The target is a glutaredoxin family protein from Trinickia.

Target sequence: MDASRAPRLTLYGRAWCHLCDDMRAELEPLLAEFGAQVTLVDVDTDPVLEALYNELVPVLVCEGVELCHYRLDAARVRAALAIRAARI

Starting nanobody, numbered sequentially along the chain: QVQLQESGGGLVQAGGSLRLSCAGSGRTLSDYIMAWFRQAPGKEREFVSSISVNGGRTVYRDSVKGRFTIARDNAANAVYLQMNSLKPEDTAVYYCAAYHAADKRSYWGQGTQVTVSS

Co-folded model of the target and the binder:
Amino acid sequence: MDASRAPRLTLYGRAWCHLCDDMRAELEPLLAEFGAQVTLVDVDTDPVLEALYNELVPVLVCEGVELCHYRLDAARVRAALAIRAARI
Amino acid sequence: QVQLQESGGGLVQAGGSLRLSCAGSGRTLSDYIMAWFRQAPGKEREFVSSISVNGGRTVYRDSVKGRFTIARDNAANAVYLQMNSLKPEDTAVYYCAAYHAADKRSYWGQGTQVTVSS
């Protein structure tokens, strides 16, 4: 797989966050299915992130577009990953 | 790296309006979360407004809701803060900030002074 062309997701979350842990666990099989990667970002590490996402974590974003927050929307995530996987 | 330059500040009477601009150079702002912060003399810097990468989510400090509007213009490589119904309490240096997830950090402009007289 060409890693530079793989779908890239960002999961904004924080420490001691059960919803964040749940979303990450549910996301793993979808990442594996599409050969995708996720970057984990702690919103408490930057004031700009905290200002935008503080009350919304976990927030899952693909290439600047928010897919879901609080709980995984598997259908939307799968659709987004399928579209990115097809564009080669 | 991205460089940010604020403009549009100045002296205005209470009840007036100003539009701040934040121009990006070196990189396009279209991939950045953007925010405005402000700092009055002797006080800590405080959040004013933020906007997500695609513009689908905006947040405002409670004291400016309904008076300030953040907007991005990717064609101009800029972000704006429209400030209406200005109050003396809005007097501060206003800073533009940009966050990029790949860098896991934010970048800051030098600020523009806003002074609201009663």
């Amino acid at each position: 797989m060409d890693a530079s062309r793989a779908p890239r997701l960002t999961l904004y979350g924080r420490a001691w966050c059960h919803l964040c842990d749940d979303m990450r666990a549910e996301l793993e099989p979808l990442l594996a299915e599409f050969g995708a990667q996720v970057t984990l970002v702690d919103v408490d590490t930057d004031p700009v992130l905290e200002a935008l996402y503080n009350e919304l974590v976990p927030v899952l974003v693909c290439e600047g577009v928010e897919l879901c927050h609080y709980r995984l929307d598997a259908a939307r995530v799968r659709a987004a990953l399928a579209i990115r996987a097809a564009r080669i | 790296q991205v460089q940010l330059q604020e403009s549009g500040g100045g002296l205005v009477q209470a009840g007036g309006s100003l539009r701040l601009s934040c121009a990006g150079s070196g990189r396009t702002l279209s991939d950045y979360i953007m925010a405005w912060f402000r700092q009055a003399p002797g006080k800590e810097r405080e959040f004013v407004s933020s906007i997500s990468v695609n513009g689908g989510r905006t947040v405002y400090r409670d004291s400016v809701k309904g008076r300030f509007t953040i907007a991005r213009d990717n064609a101009a490589n800029a972000v704006y803060l429209q400030m209406n119904s200005l109050k003396p309490e809005d007097t501060a240096v206003y800073y533009c900030a940009a966050y990029h997830a790949a860098d896991k950090r934010s970048y800051w402009g030098q600020g523009t002074q806003v002074t609201v007289s009663s």

All structures and outcomes here are computer predictions, and none has been measured.

According to the prediction, I33L with N54W makes the binder worse at holding the target. In CDR1, Ile33 rests against the target's helical Val48 and Leu52, whereas leucine trades Val48 for Tyr53. In CDR2, Trp54 adds a hydrogen bond to the target's Glu63 backbone. Losing Val48 may outweigh that gain, and the starting design remains the baseline.

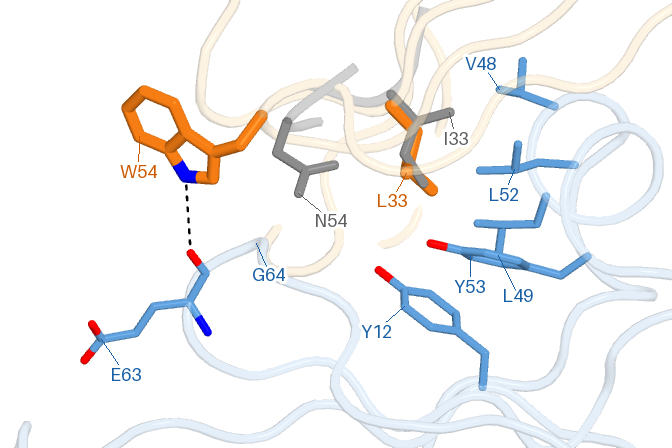
I33L and N54W near target Val48, Leu52, Glu63 and Gly64, with old side chains gray, new ones orange and target residues blue. Only one of the repeated predictions is pictured each time, with dashes for its possible hydrogen bonds; the discussion ignores those that don't recur across predictions.

Where S50L and S106K are made, predicted affinity falls sharply. Ser50 in CDR2 had touched the target's Leu52, and Ser106 in CDR3 had hydrogen-bonded to its Asp46 through both backbone and side chain. No reliable pose emerges, so the contacts cannot show which substitution is responsible.

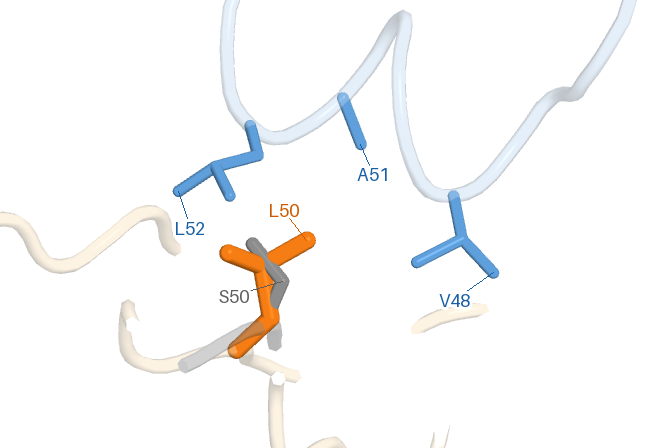
S50L beside target Val48, Ala51 and Leu52.

Predicted affinity after I33F with S52T is greatly reduced. Phe33 keeps the target's Leu52 but loses Val48, perhaps because the ring fits poorly against the helix. The binder's Thr52, like the serine before it, only grazes the target.

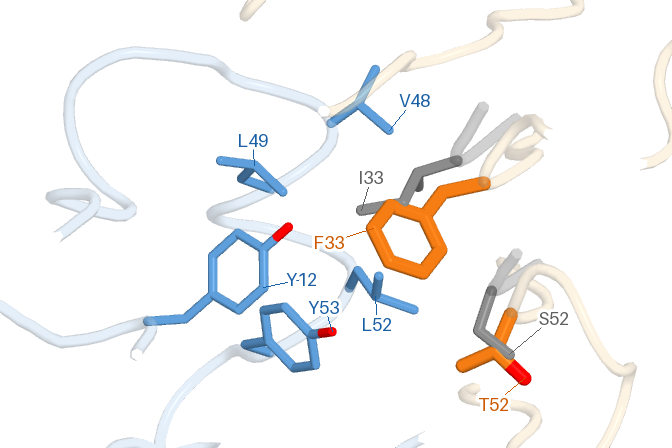
I33F and S52T near target Val48, Leu52 and Tyr53.

The model predicts that N54D makes the binder better at holding the target. Asn54 only brushed the target's Gly64 and Val65. Asp54 settles against Val65 and hydrogen-bonds to the backbone at Gly64 and Glu66, while the binder's Arg57, already salt-bridged to Glu66, gains a hydrogen bond to His69. Aspartate seems to seat CDR2 more closely on this strand, and the design becomes the baseline.

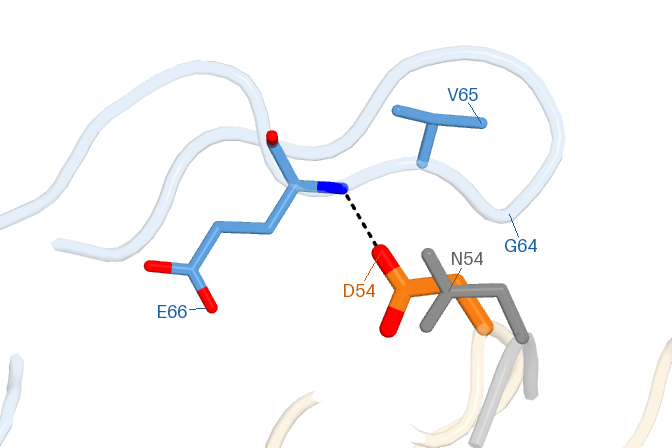
N54D beside target Gly64, Val65 and Glu66.

With I33V and V53R, computed affinity slips. The shorter Val33 no longer reaches the target's Tyr53, which Ile33 touches in this baseline. Arg53 meets the target's Gly64 just as valine did, but neighboring Asp54 loses its bond to Glu66. Either loss could matter.

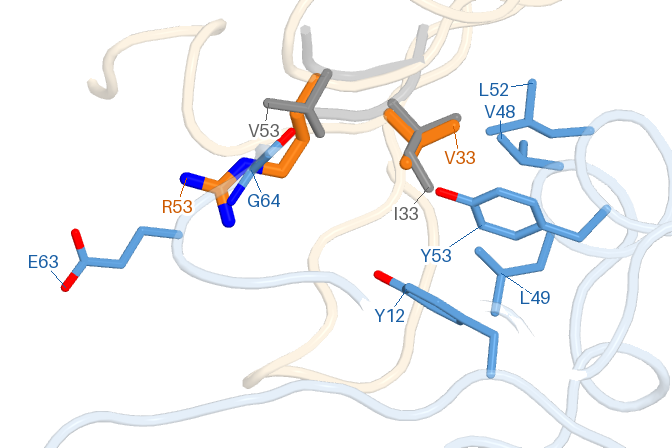
I33V and V53R near target Val48, Leu52, Tyr53 and Gly64.

Expected affinity after T28S is essentially unchanged. Neither threonine nor serine at this CDR1 position makes lasting contact with the target, which probably explains the indifference. The substitution is not kept.

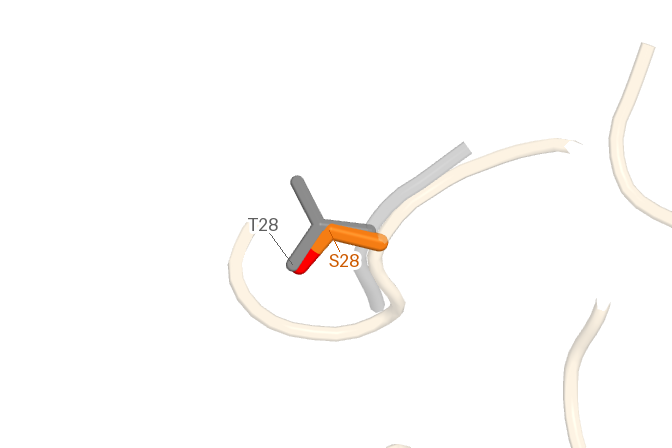
T28S, with no target residue close enough to draw.

In the prediction, S50W with D54N leaves the binder far worse at holding the target. Restoring asparagine gives up the hydrogen bonds of Asp54. Trp50 still touches the target's Leu52, but the binder's Ile33 and Ala35 both lose Val48, suggesting that the large ring also disturbs the fit around the helix.

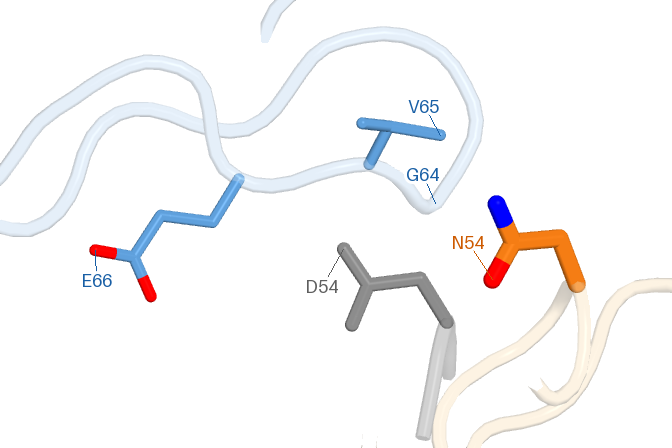
D54N beside target Gly64, Val65 and Glu66.

Where A35M is made, modelled affinity drops steeply. Ala35 in CDR1 sits against the target's Val48. Methionine reaches Leu52 as well, but the pose shifts and the binder's Ile33 and Ser50 lose helix contacts. Since this substitution stands alone, it is good evidence that the position has little spare room.

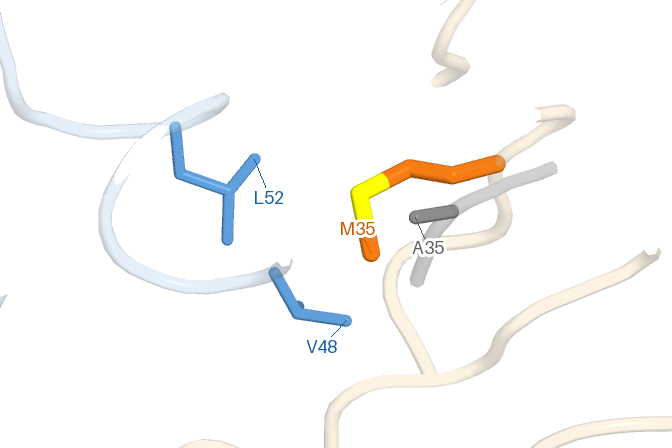
A35M beside target Val48 and Leu52.

Predicted affinity after S52V with V53N is about the same. The binder's Val52 and Asn53 keep their predecessors' contacts with target Leu52 and Gly64, respectively. Asp54 loses its hold on Gly64 and Val65 without an evident net cost, and the baseline stands.

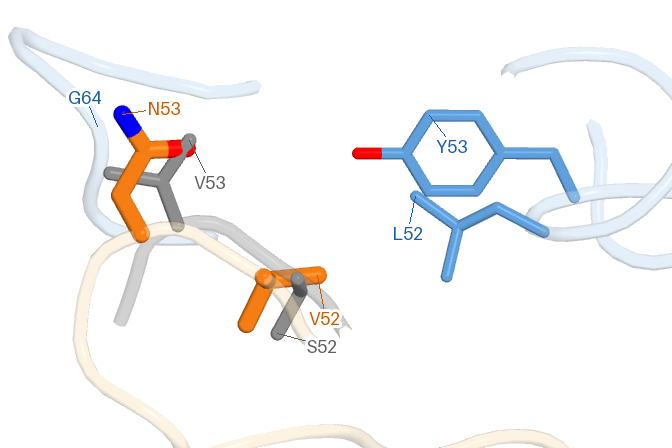
S52V and V53N near target Leu52, Tyr53 and Gly64.

According to the model, S50V with V53Q makes the binder better at holding the target. Val50 covers the target's Ala51 as well as Leu52, and a compact nonpolar group plausibly suits that surface better than a hydroxyl. Gln53 stays against Gly64. The binder's Lys104 gains a hydrogen bond to the target's Leu40 backbone, although Asp54 loses its close contacts. The credit cannot be divided, and both substitutions enter the baseline.

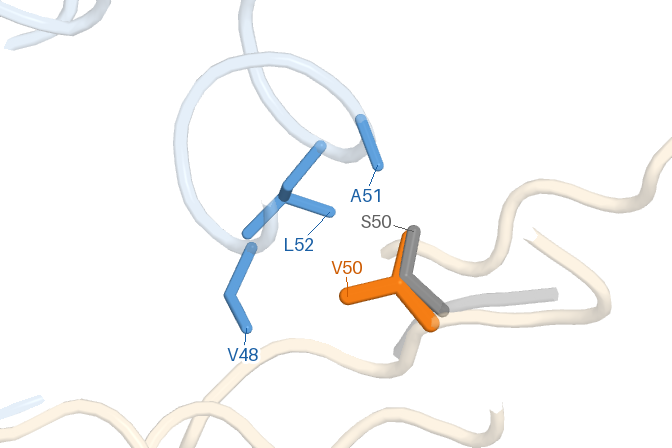
S50V beside target Val48, Ala51 and Leu52.

When D54Y and Y99F are made, predicted affinity is preserved. Tyr54 lies against the target's Gly64 and Val65, which Asp54 only skims in this baseline. In CDR3, Phe99 keeps tyrosine's contacts with target Asp46, Val48 and Leu49 and adds Val41. The extra packing brings no net benefit, so neither substitution is retained.

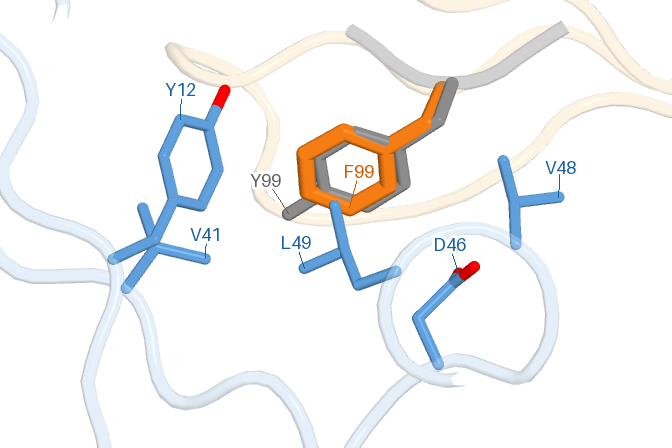
Y99F among target Val41, Asp46, Val48 and Leu49.

Computed affinity after Y99F with D103E is improved. Phe99 again reaches the target's Val41, and a ring without a hydroxyl may suit this largely nonpolar patch. Position 103 in CDR3 has no stable target contact with either acid, yet Asp54 recovers its hydrogen bonds and packing. The contacts do not explain that recovery, and neither substitution is tested alone. The pair joins the baseline.

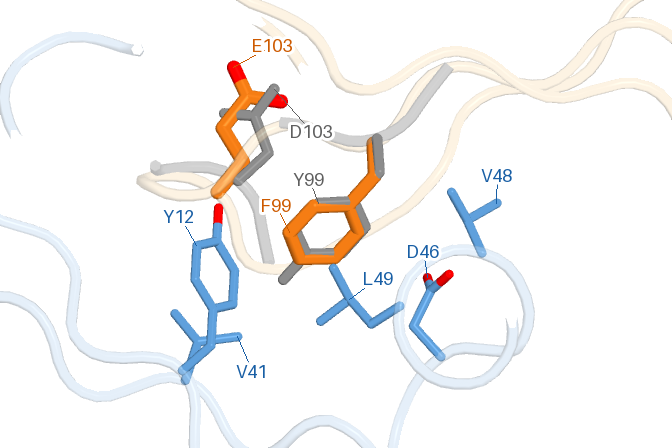
Y99F and D103E, with target Val41, Asp46, Val48 and Leu49.

The prediction is that V59A makes the binder no better or worse at holding the target. Val59 in CDR2 leans on the target's Leu52, while alanine merely brushes Ala51. That contact appears dispensable, but with nothing gained, valine stays.

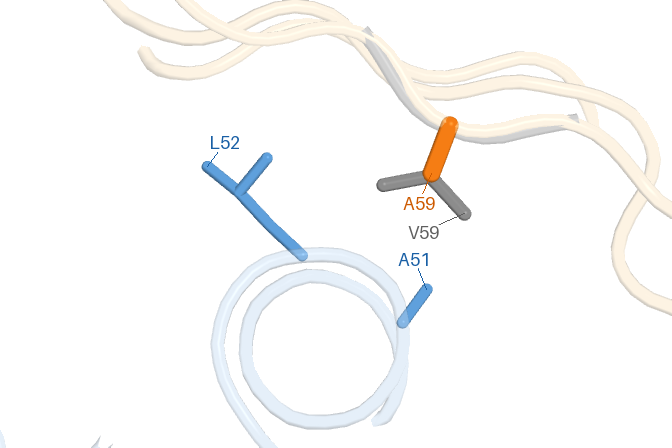
V59A beside target Ala51 and Leu52.

Where S52D and S106V are made, expected affinity plunges. The binder's Asp52 brings a negative charge close to the target's Glu66, and Asp54 loses its contacts nearby. Val106 touches the target's Asp46 and Val48 but forms neither of serine's hydrogen bonds. Repulsion and lost bonding may both contribute.

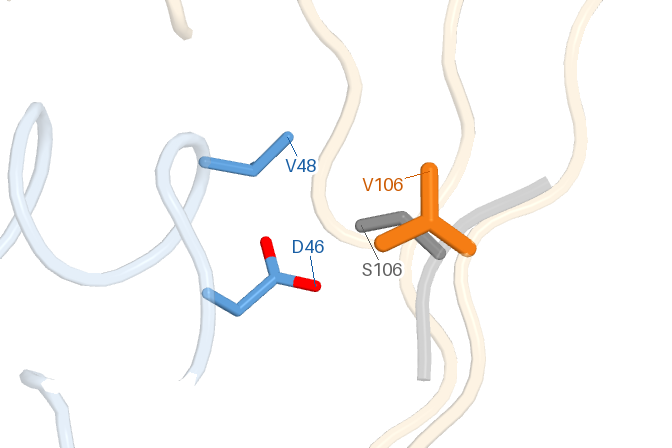
S106V beside target Asp46 and Val48.

Modelled affinity after V50L with Q53E is much reduced. Leu50 and Glu53 touch the same target residues as before, but the binder's Ser52 leaves the helix and Asp54 loses its hydrogen bonds. Crowding would fit the earlier designs with leucine or tryptophan at position 50, though another acid near the target's Glu63 and Glu66 could also hurt.

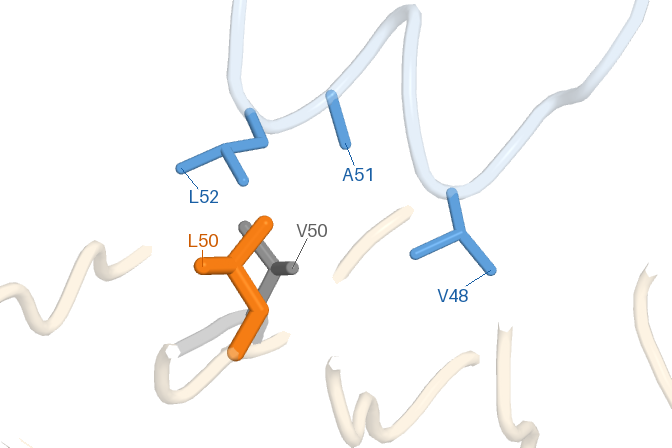
V50L beside target Val48, Ala51 and Leu52.

By the model's estimate, V59I with K104L makes the binder worse at holding the target. Ile59 meets the target's Leu52 as valine did. Leu104 in CDR3 still touches Val41 but loses lysine's hydrogen bond to the Leu40 backbone, and the binder's Phe99 drops its Val41 contact. The CDR3 losses are the likelier cause.

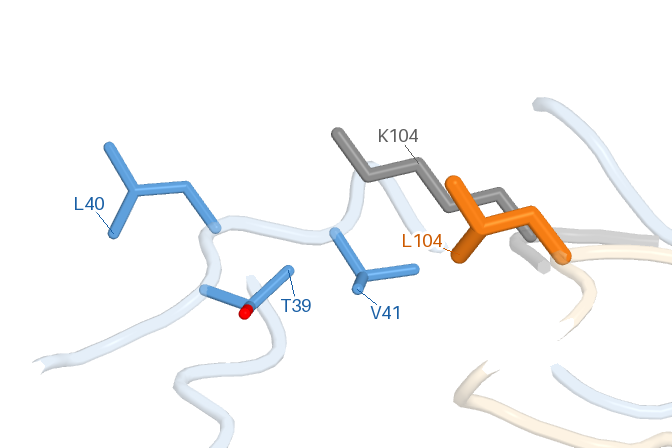
K104L beside target Thr39, Leu40 and Val41.

With S52L and F99L, predicted affinity falls sharply. The pair enlarges a small residue next to the target's helix and removes the ring that spanned target Val41, Asp46, Val48 and Leu49. The model finds no dependable pose, leaving the cause unresolved.

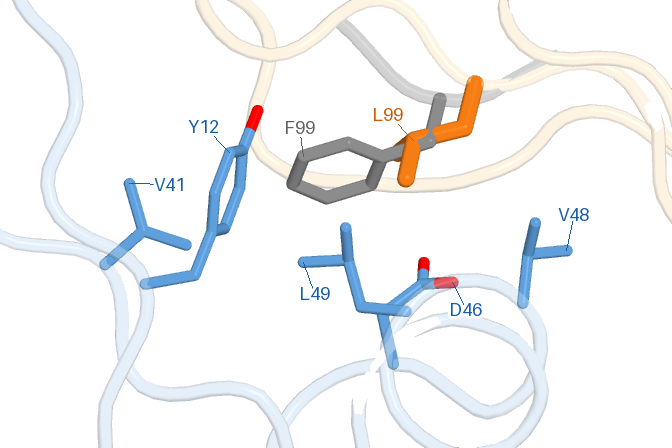
F99L with target Val41, Asp46, Val48 and Leu49.

The best design overall carries S50V, V53Q, N54D, Y99F and D103E. It is predicted to bind far better than the starting nanobody, with a confidently modelled interface.

Final sequence: QVQLQESGGGLVQAGGSLRLSCAGSGRTLSDYIMAWFRQAPGKEREFVSVISQDGGRTVYRDSVKGRFTIARDNAANAVYLQMNSLKPEDTAVYYCAAFHAAEKRSYWGQGTQVTVSS

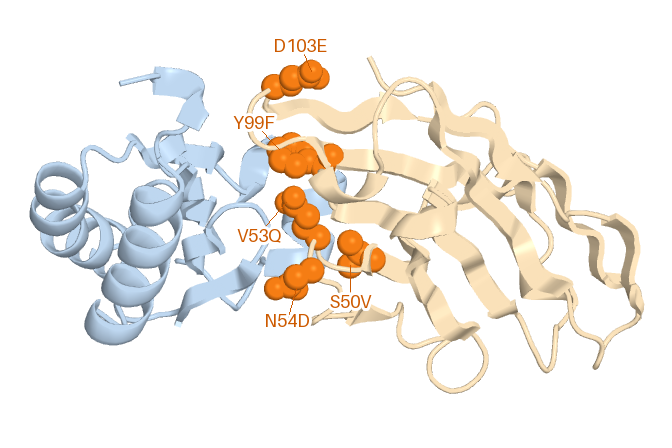
The final complex, with the target pale blue, the binder pale orange and side chains that differ from the start as orange spheres.

The predictions favor a close, nonpolar fit around the target's helix from Pro47 to Leu52. The binder supplies it through Ile33, a small Ala35, a compact Val50 and the framework residues Phe37 and Phe47, with an aromatic ring at 99 extending toward the target's Val41. Polar contacts flank this core. On one side, binder Asp54 bonds to the backbone at target Gly64 and Glu66, and Arg57 pairs with Glu66 and His69. On the other, binder Ser106 bonds to target Asp46, and Lys104 to the Leu40 backbone. Positions 28 and 59 tolerate the smaller residues tried.

The clearest thing to avoid is extra bulk at binder position 35. The predictions also disfavor designs that replace Ile33, put leucine or tryptophan at 50, place an acid at 52 or 53, or give up the hydrogen bonds at 104 and 106, although those warnings all rest on paired substitutions.